Reshaping a nanobody's interface with the UPF0223 protein AF331_07280

The starting design is a 119-residue nanobody that sits against a helical face of its target, the UPF0223 protein AF331_07280 from Bacillaceae.

Target sequence: MEYQYPFDIDWTTEEVIDVIAFFESIEQAYEKSIDRDVLMKKYKRFKEIVPGKADEKRICDEFQQSSGYSSYHVIKKMKDQPESGRISL

Starting nanobody: EVQLVESGGGLVQPGGSLTLSCAASGSISSSNFIAWYRQAPGKKRELVAGITRFGFTFYMDSVKGRFTISRDNAKNSVYLQMNSLRAEDTAVYYCAAIQFTVDGTEYYWGQGTLVTVSS

Modelled complex:
């Protein structure tokens, strides 16, 4: 079964919005750019909500399948750039 | 300040369809996420569906496969196509423009439009 399904039914509304904020920051990195410190903060919050590696992989893969954007590449670029600045893909 | 006006609500039979519209007074492209919420009597307002400014869509399980969100930047509007409506979809539907800030989230709400699904 293939459909857009990035969200777990057990998340609170606030958690859902925070996960969306993370993926919107990934979209910004591809479409324009995003401040590295903002991206890091959204990423850390996303990891708090999705602490398991298997769940993280499933959700990020679903986002990539539907959007075409790789959260993995954006996060890698952020980690490879230690100073503040803009992240753009 | 963004002002939002919902329209398209009404009375519809189970199994029927409605299209809700959310028209904005300011540019919807300045908001990170635009979403539809609904609130049934005696219940909390719940997220239904949303769309980012770059077009990625999100749906809650209760409406997935029946509802479709879209945006038209030229008309500065967001739409919710609701198909296969059920009695439990009866609610006031709200459009929200959502800004993601470094430290939080800001919401701008419309006034709501009533959808009643009944025989």
């Amino acid at each position: 079964m293939e459909y857009q399904y990035p969200f777990d039914i057990d998340w609170t509304t606030e958690e859902v919005i925070d996960v969306i904020a993370f993926f919107e920051s990934i979209e910004q990195a591809y479409e324009k750019s995003i401040d590295r410190d903002v991206l890091m903060k959204k990423y850390k919050r996303f990891k708090e909500i999705v602490p398991g590696k298997a769940d993280e992989k499933r959700i990020c893969d679903e986002f990539q399948q539907s959007s075409g954007y790789s959260s993995y590449h954006v996060i890698k670029k952020m980690k490879d750039q230690p100073e503040s600045g803009r992240i753009s893909l | 300040e963004v002002q939002l006006v919902e329209s398209g609500g009404g009375l519809v039979q189970p199994g029927g369809s409605l299209t809700l519209s959310c028209a904005a007074s300011g540019s919807i492209s300045s908001s990170n996420f635009i979403a539809w919420y609904r609130q049934a009597p005696g219940k909390k307002r719940e997220l239904v569906a949303g769309i980012t400014r770059f077009g990625f869509t999100f749906y809650m399980d209760s409406v997935k496969g029946r509802f479709t969100i879209s945006r038209d930047n030229a008309k500065n509007s967001v739409y919710l196509q609701m198909n296969s409506l059920r009695a439990e979809d009866t609610a006031v539907y709200y459009c929200a423009a959502i800004q993601f800030t470094v430290d939080g989230t800001e919401y701008y709400w419309g006034q709501g439009t009533l959808v009643t699904v009944s025989s």

In CDR1 of the binder, Asn32 hydrogen-bonds to target Glu24, and Phe33 lies against target Ile17 and Ile20. In CDR2, Thr52, Arg53 and Phe54 meet an acidic stretch formed by target Glu24, Glu27 and Glu31, while Phe56 and Phe58 find less polar surfaces. In CDR3, Phe100 rests on the helix around target Ala21, and Asp103 forms a salt bridge with target Lys41.

All structures and outcomes here are computed predictions, not laboratory measurements. Each variant is made from, and compared with, the best design so far, called the template. Numbering is sequential along each chain rather than by an antibody scheme, and residues belong to the binder unless marked as the target's.

1. Following p.Thr52Val/p.Phe58Pro/p.Ile98Gln/p.Val102Thr, predicted binding is greatly reduced. The binder can no longer be placed reliably, so only the old contacts offer clues. Valine lacks the hydroxyl with which Thr52 bonds to target Glu27, and proline removes a ring lying against target Phe7 and Ile20. Ile98 only grazes target Ile17, and Val102 touches target Val38. No single change can be blamed.

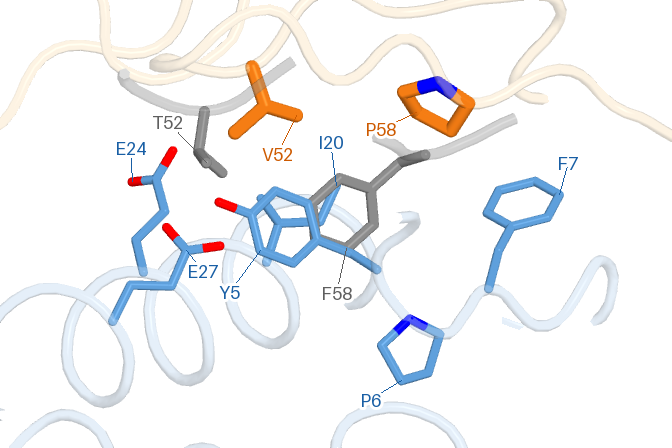
Changes p.Thr52Val/p.Phe58Pro near target Phe7, Ile20, Glu24 and Glu27, with old side chains gray, new ones orange and target residues blue. Dashes in these pictures mark polar contacts in a single prediction; the text goes by what most predictions agree on, which may be fewer bonds.

2. In the modelled complex, p.Phe54Gln is an affinity-reducing change. Phe54 spans target Glu27, Gln28 and Glu31, whereas glutamine reaches only the last of these, with a hydrogen bond. Nearby Thr52 also loses hold of target Glu24 and Glu27. A broad ring apparently serves this polar surface better than the new bond does, perhaps by covering the carbon stems of its side chains.

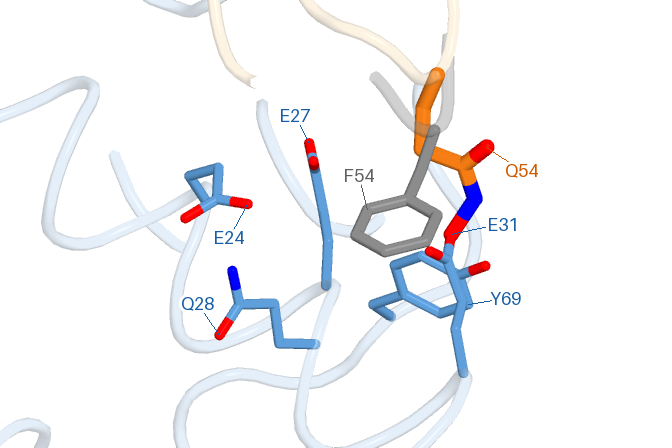
Change p.Phe54Gln beside target Glu27, Gln28 and Glu31.

3. According to the prediction, p.Phe56Leu/p.Thr105Asn likely enhances binding greatly. Phe56 touches target Phe63 and Ser67, while the smaller leucine lies among target Met1, Glu27, Phe63 and Tyr69. In CDR3, Thr105 only brushes the target, but the amide of Asn105 hydrogen-bonds to target Asp18. Better fit, the added bond or both could be responsible. This variant becomes the template.

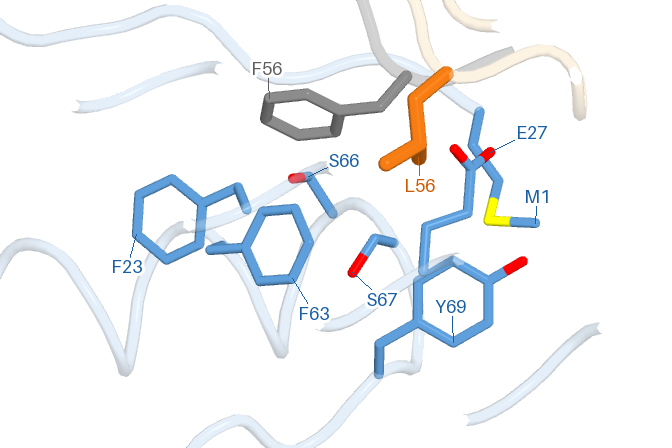
Change p.Phe56Leu among target Met1, Glu27, Phe63, Ser67 and Tyr69.

4. Against the template, p.Val102Glu is about equivalent in predicted binding. Glutamate keeps valine's contacts with target Val38 and Lys41 and adds a salt bridge to that lysine. The attraction may only repay the cost of drawing both charges out of water. The template keeps valine.

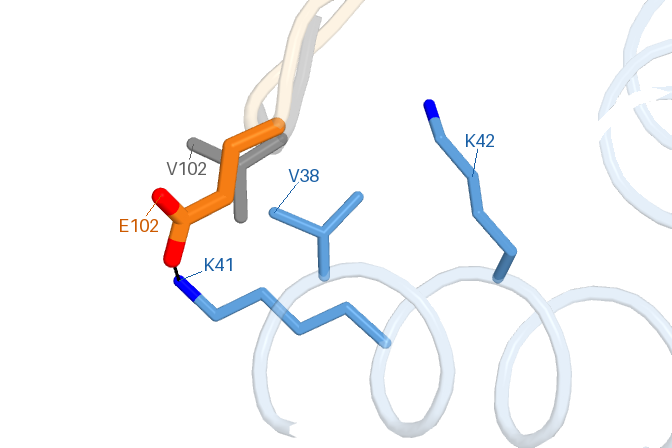
Change p.Val102Glu beside target Val38, Lys41 and Lys42.

5. Following p.Phe33Arg/p.Phe58Leu, expected binding falls sharply, and no dependable pose emerges. In the template, Phe33 covers target Ile17 and Ile20, and Phe58 meets target Tyr3 and Ile20. Placing a charge against those isoleucines is plausibly costly, though its effect cannot be separated from losing the ring at 58.

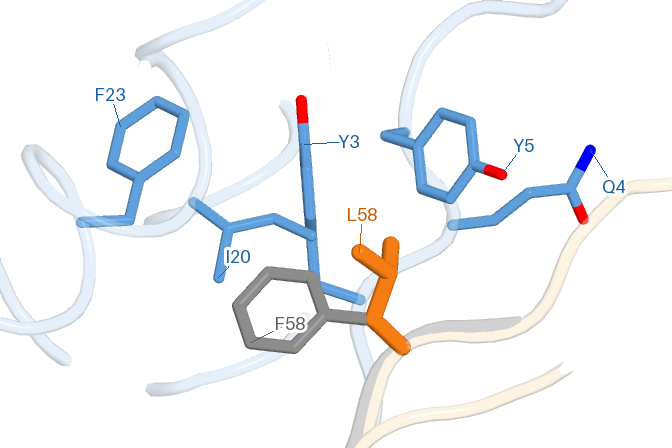
Change p.Phe58Leu, laid onto the template's pose, near target Tyr3, Ile20 and Phe23.

6. For the modelled complex, p.Asn32His/p.Phe58Ala/p.Tyr59Arg/p.Asn105Thr is strongly affinity-reducing. The hydrogen bonds from Asn32 to target Glu24 and from Asn105 to target Asp18 disappear. Arg59 loses tyrosine's contact with target Glu2, and Ala58 touches target Phe7 instead of Tyr3 and Ile20. The binder shifts, and Thr52 parts from target Glu27, suggesting that too many anchors have gone at once.

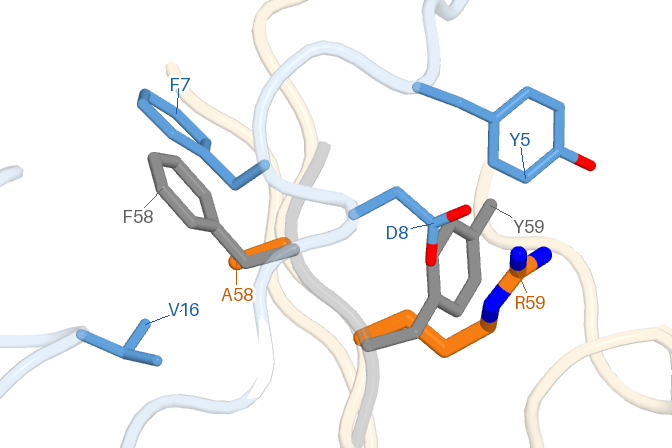
Changes p.Phe58Ala/p.Tyr59Arg near target Tyr5, Phe7 and Val16, with the template laid onto the variant's pose.

7. By the prediction, p.Leu56Tyr/p.Phe58Met likely diminishes binding. Tyr56 keeps most of leucine's neighbours but trades the target's hydrophobic Phe63 for its polar Ser67. Met58 holds target Ile20 and lets go of target Tyr3. A large ring may suit position 56 less well than leucine, although the methionine could also contribute.

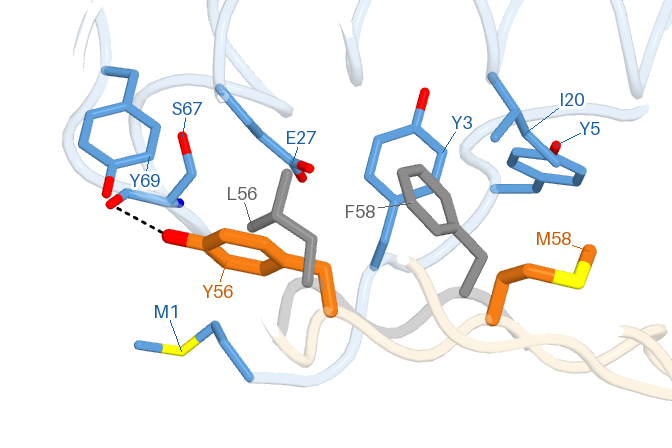
Changes p.Leu56Tyr/p.Phe58Met among target Tyr3, Ile20, Glu27, Ser67 and Tyr69.

8. Compared with the template, p.Asn32Lys/p.Phe58Ile/p.Phe100Tyr/p.Val102Tyr is predicted to bind far more weakly. Its placement is too uncertain for new contacts to be read. Lysine replaces the short amide bonded to target Glu24, and Tyr100 adds a hydroxyl to a ring that lay on target Ile20, Ala21 and Glu24. Either might disturb the fit, as might the lost ring at 58 or the extra bulk near target Val38.

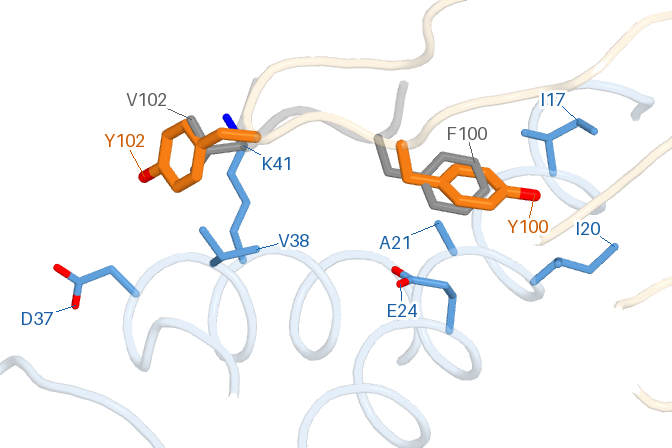
Changes p.Phe100Tyr/p.Val102Tyr with target Ile20, Ala21, Glu24, Val38 and Lys41.

9. Following p.Ser31Ile/p.Phe54Tyr/p.Thr57Ile/p.Val102Ala, predicted binding is enhanced. Tyr54 keeps target Glu27 and Glu31 and exchanges target Lys32 for Glu24 and Gln28, to which Arg53 gains a salt bridge and a hydrogen bond, respectively. Ile57, a good strand former, touches target Glu2 and extends the backbone pairing with target Tyr3 to Tyr5. Position 31 still makes no lasting contact, and Ala102 largely withdraws from target Val38 and Lys41. CDR2 seems the likelier source of the gain, but no change is isolated, and all four enter the template.

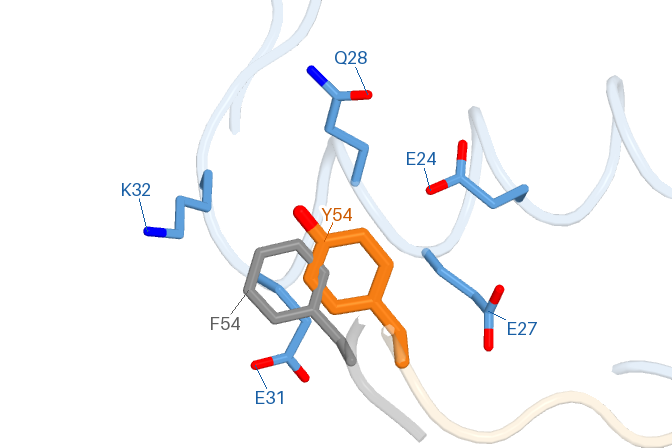
Change p.Phe54Tyr beside target Glu24, Glu27, Gln28, Glu31 and Lys32.

10. In the computed complex, p.Phe33Met/p.Tyr54Ser/p.Phe100Met/p.Asp103Ser is strongly affinity-reducing. Met33 still covers target Ile17 and Ile20, but Ser54 retains only target Glu27, with a hydrogen bond, and Met100 only target Ala21. Ser103 loses the salt bridge to target Lys41, and Arg53 releases target Glu24 and Gln28. Thinner packing and lost charge pairs probably add up.

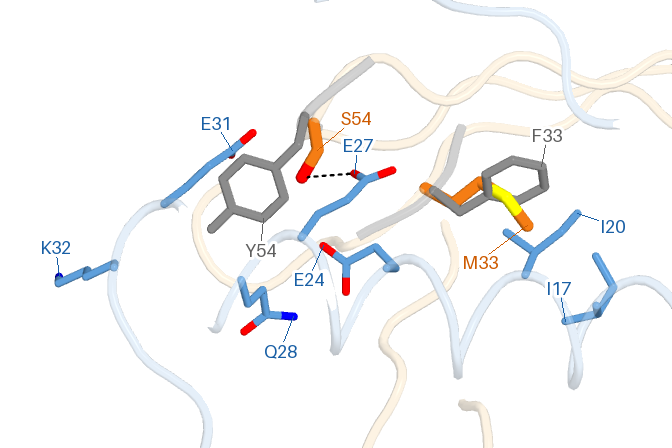
Changes p.Phe33Met/p.Tyr54Ser along target Ile17, Ile20, Glu24, Glu27 and Glu31.

11. From the prediction, p.Phe58Val likely has little or no effect on binding. Valine keeps the contacts with target Phe7 and Ile20 and gives up target Val16. In this template, a smaller hydrophobic side chain seems sufficient for that nonpolar patch. Phe58 is retained.

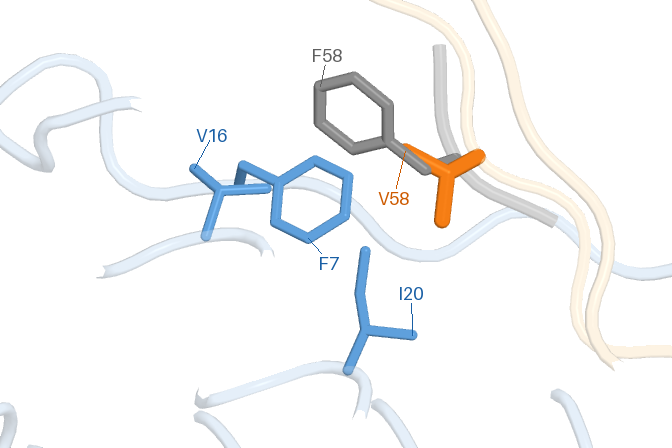
Change p.Phe58Val beside target Phe7, Val16 and Ile20.

12. Set against the template, p.Tyr54Ile/p.Tyr107Phe is far weaker in predicted binding. Ile54 touches target Glu27 and Glu31 but misses target Glu24 and Gln28. Arg53 loses its bond to target Gln28, and Gly55 its backbone pairing with target Tyr3. Position 107 gives up only a glancing contact with target Ile17, so removal of the ring at 54 is the more plausible cause.

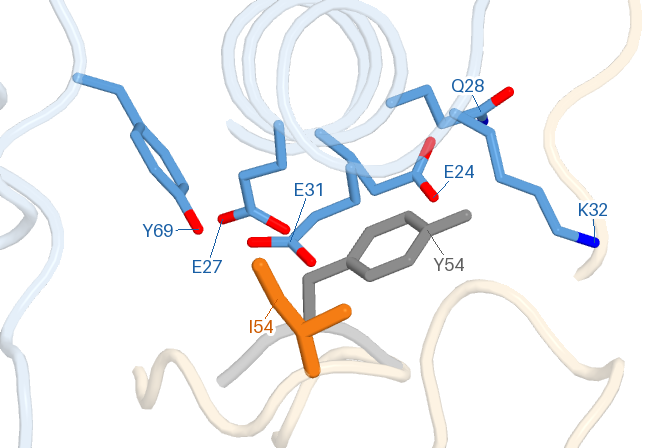
Change p.Tyr54Ile beside target Glu24, Glu27, Gln28 and Glu31.

13. Following p.Tyr54Leu/p.Phe100Val, modelled binding is greatly reduced. Both positions lose target Glu24, and Val100 also leaves target Ile20, touching target Ala21 and Lys42. The polar bonds of Thr52 and Arg53 to the same helix vanish too. Hydrophobic character alone seems insufficient here, and the flat rings may help seat their neighbours.

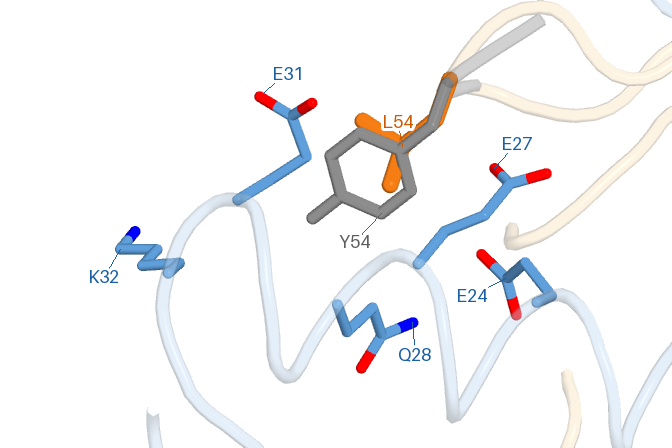
Change p.Tyr54Leu beside target Glu24, Glu27, Gln28 and Glu31.

14. For the predicted complex, p.Phe58Val/p.Ile98Val is roughly affinity-neutral. Val58 again holds target Phe7 and Ile20 without reaching target Val16. Shortening Ile98 removes only a faint touch on target Ile17, which apparently matters little. Neither change is carried forward.

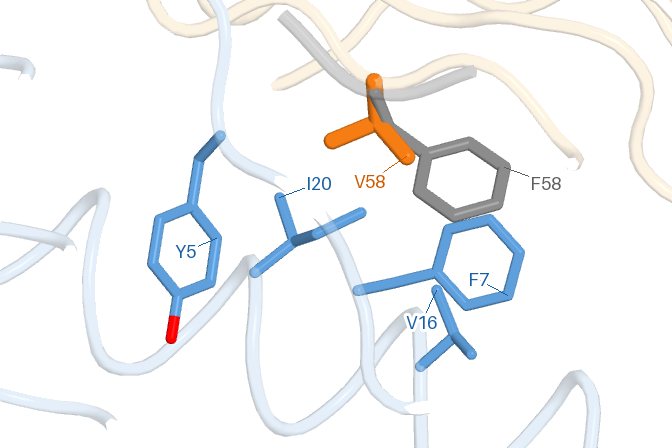
Change p.Phe58Val with target Tyr5, Phe7, Val16 and Ile20.

15. As modelled, p.Tyr59Ile likely enhances binding. Its own contacts do not explain this, since tyrosine rests on target Gln4 and isoleucine hardly reaches it. Elsewhere, Leu56 exchanges target Tyr5 for Phe7 and Phe23, and framework Leu47 meets target Thr13. The benefit may therefore be indirect, through the way CDR2 settles. This variant becomes the template.

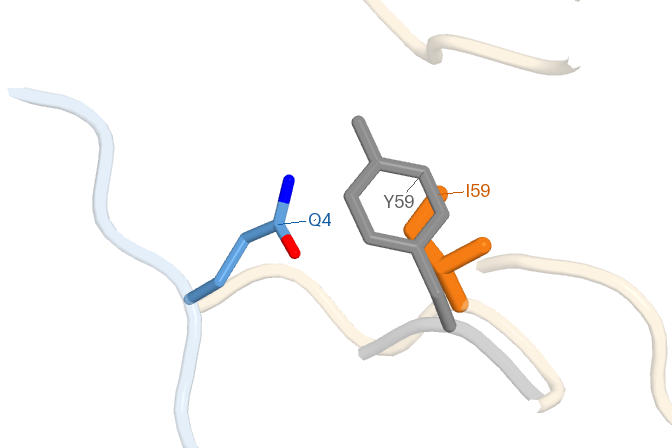
Change p.Tyr59Ile beside target Gln4.

16. Relative to the template, p.Ile57Arg/p.Phe58Val is expected to bind more weakly. Arg57 keeps the backbone pairing with target Tyr3 and bonds to the backbone of target Met1, but loses target Gln4. Val58 touches target Ile20 in place of Phe7 and Val16, and the contacts just gained by Leu47 and Leu56 disappear. The earlier tolerance of Val58 points toward the arginine, although the template has changed since then.

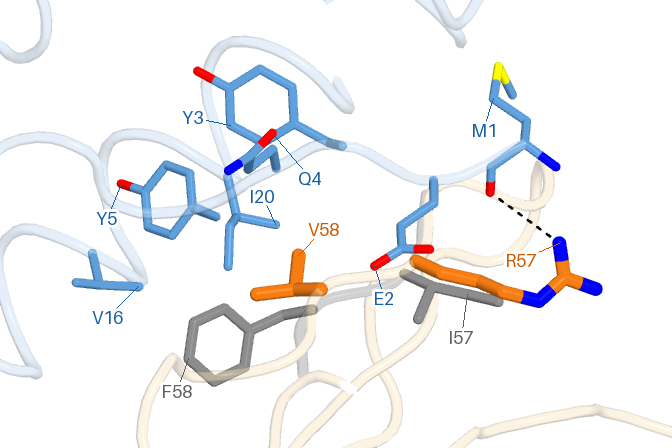
Changes p.Ile57Arg/p.Phe58Val near target Met1, Glu2, Tyr3, Gln4, Val16 and Ile20.

17. Following p.Gly55Tyr/p.Leu56Tyr, predicted binding drops steeply. Tyr55 loses glycine's backbone bond to target Tyr3 and only skims the surface. Tyr56 leaves the hydrophobic group of target Phe7, Ile20 and Phe23 and turns toward target Tyr5, Phe63 and Ser67. The loop may need glycine's backbone freedom, leucine's compact fit, or both.

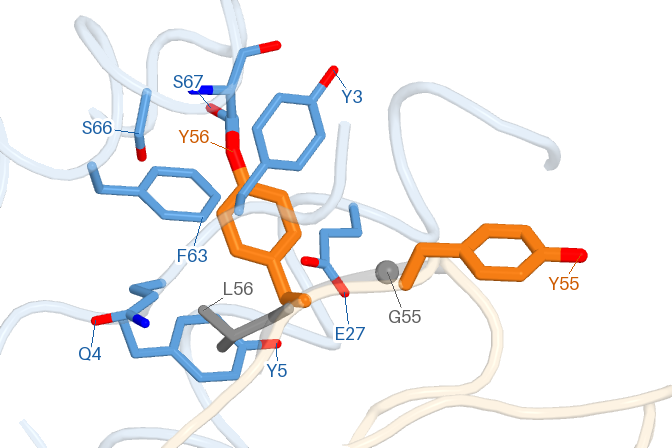
Changes p.Gly55Tyr/p.Leu56Tyr near target Tyr3, Tyr5, Glu27, Phe63 and Ser67.

The best design overall is variant 15, which carries p.Ser31Ile/p.Phe54Tyr/p.Phe56Leu/p.Thr57Ile/p.Tyr59Ile/p.Val102Ala/p.Thr105Asn. It is predicted to bind far better than the starting design, and its interface is modelled with confidence.

Final nanobody: EVQLVESGGGLVQPGGSLTLSCAASGSISSINFIAWYRQAPGKKRELVAGITRYGLIFIMDSVKGRFTISRDNAKNSVYLQMNSLRAEDTAVYYCAAIQFTADGNEYYWGQGTLVTVSS

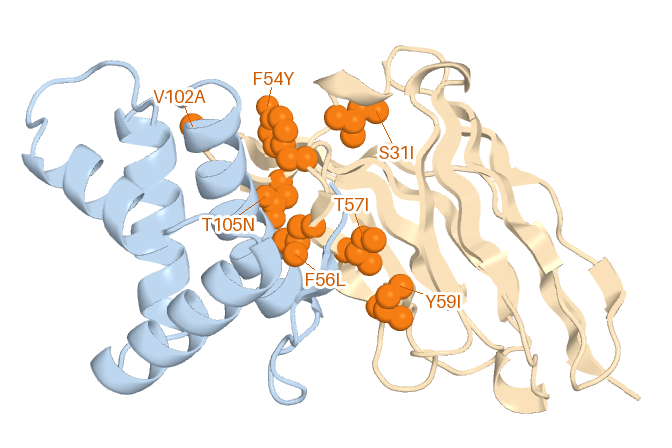
The whole final complex, with the target pale blue, the binder pale orange and side chains that differ from the start as orange spheres.

The predictions favor a binder whose CDR2 engages both the target's acidic helix and its N-terminal strand. On the helix, they favor an aromatic ring at 54, supported by the hydroxyl of Thr52 and the positive charge of Arg53. Along the strand, the best design pairs Gly55 and Ile57 with the backbone of target Tyr3 and tucks Leu56 among hydrophobic residues. Isoleucine is preferred to tyrosine at 59. Position 58 suits phenylalanine, with valine tolerated in at least one template.

Around this core, the favored design keeps Phe33 and Phe100 over the nonpolar patch at target Ile20. Short polar side chains at 32, 103 and 105 pair with target Glu24, Lys41 and Asp18, respectively. Evidence for these five positions comes only from combined changes.

The predictions argue against removing the ring at 54 and, less directly, against tyrosine at 55 or 56, arginine at 33 or 57, and replacing Phe100. An added polar bond is no guarantee of a gain, as Gln54 and Glu102 show, so each change is best judged by what happens across the whole interface.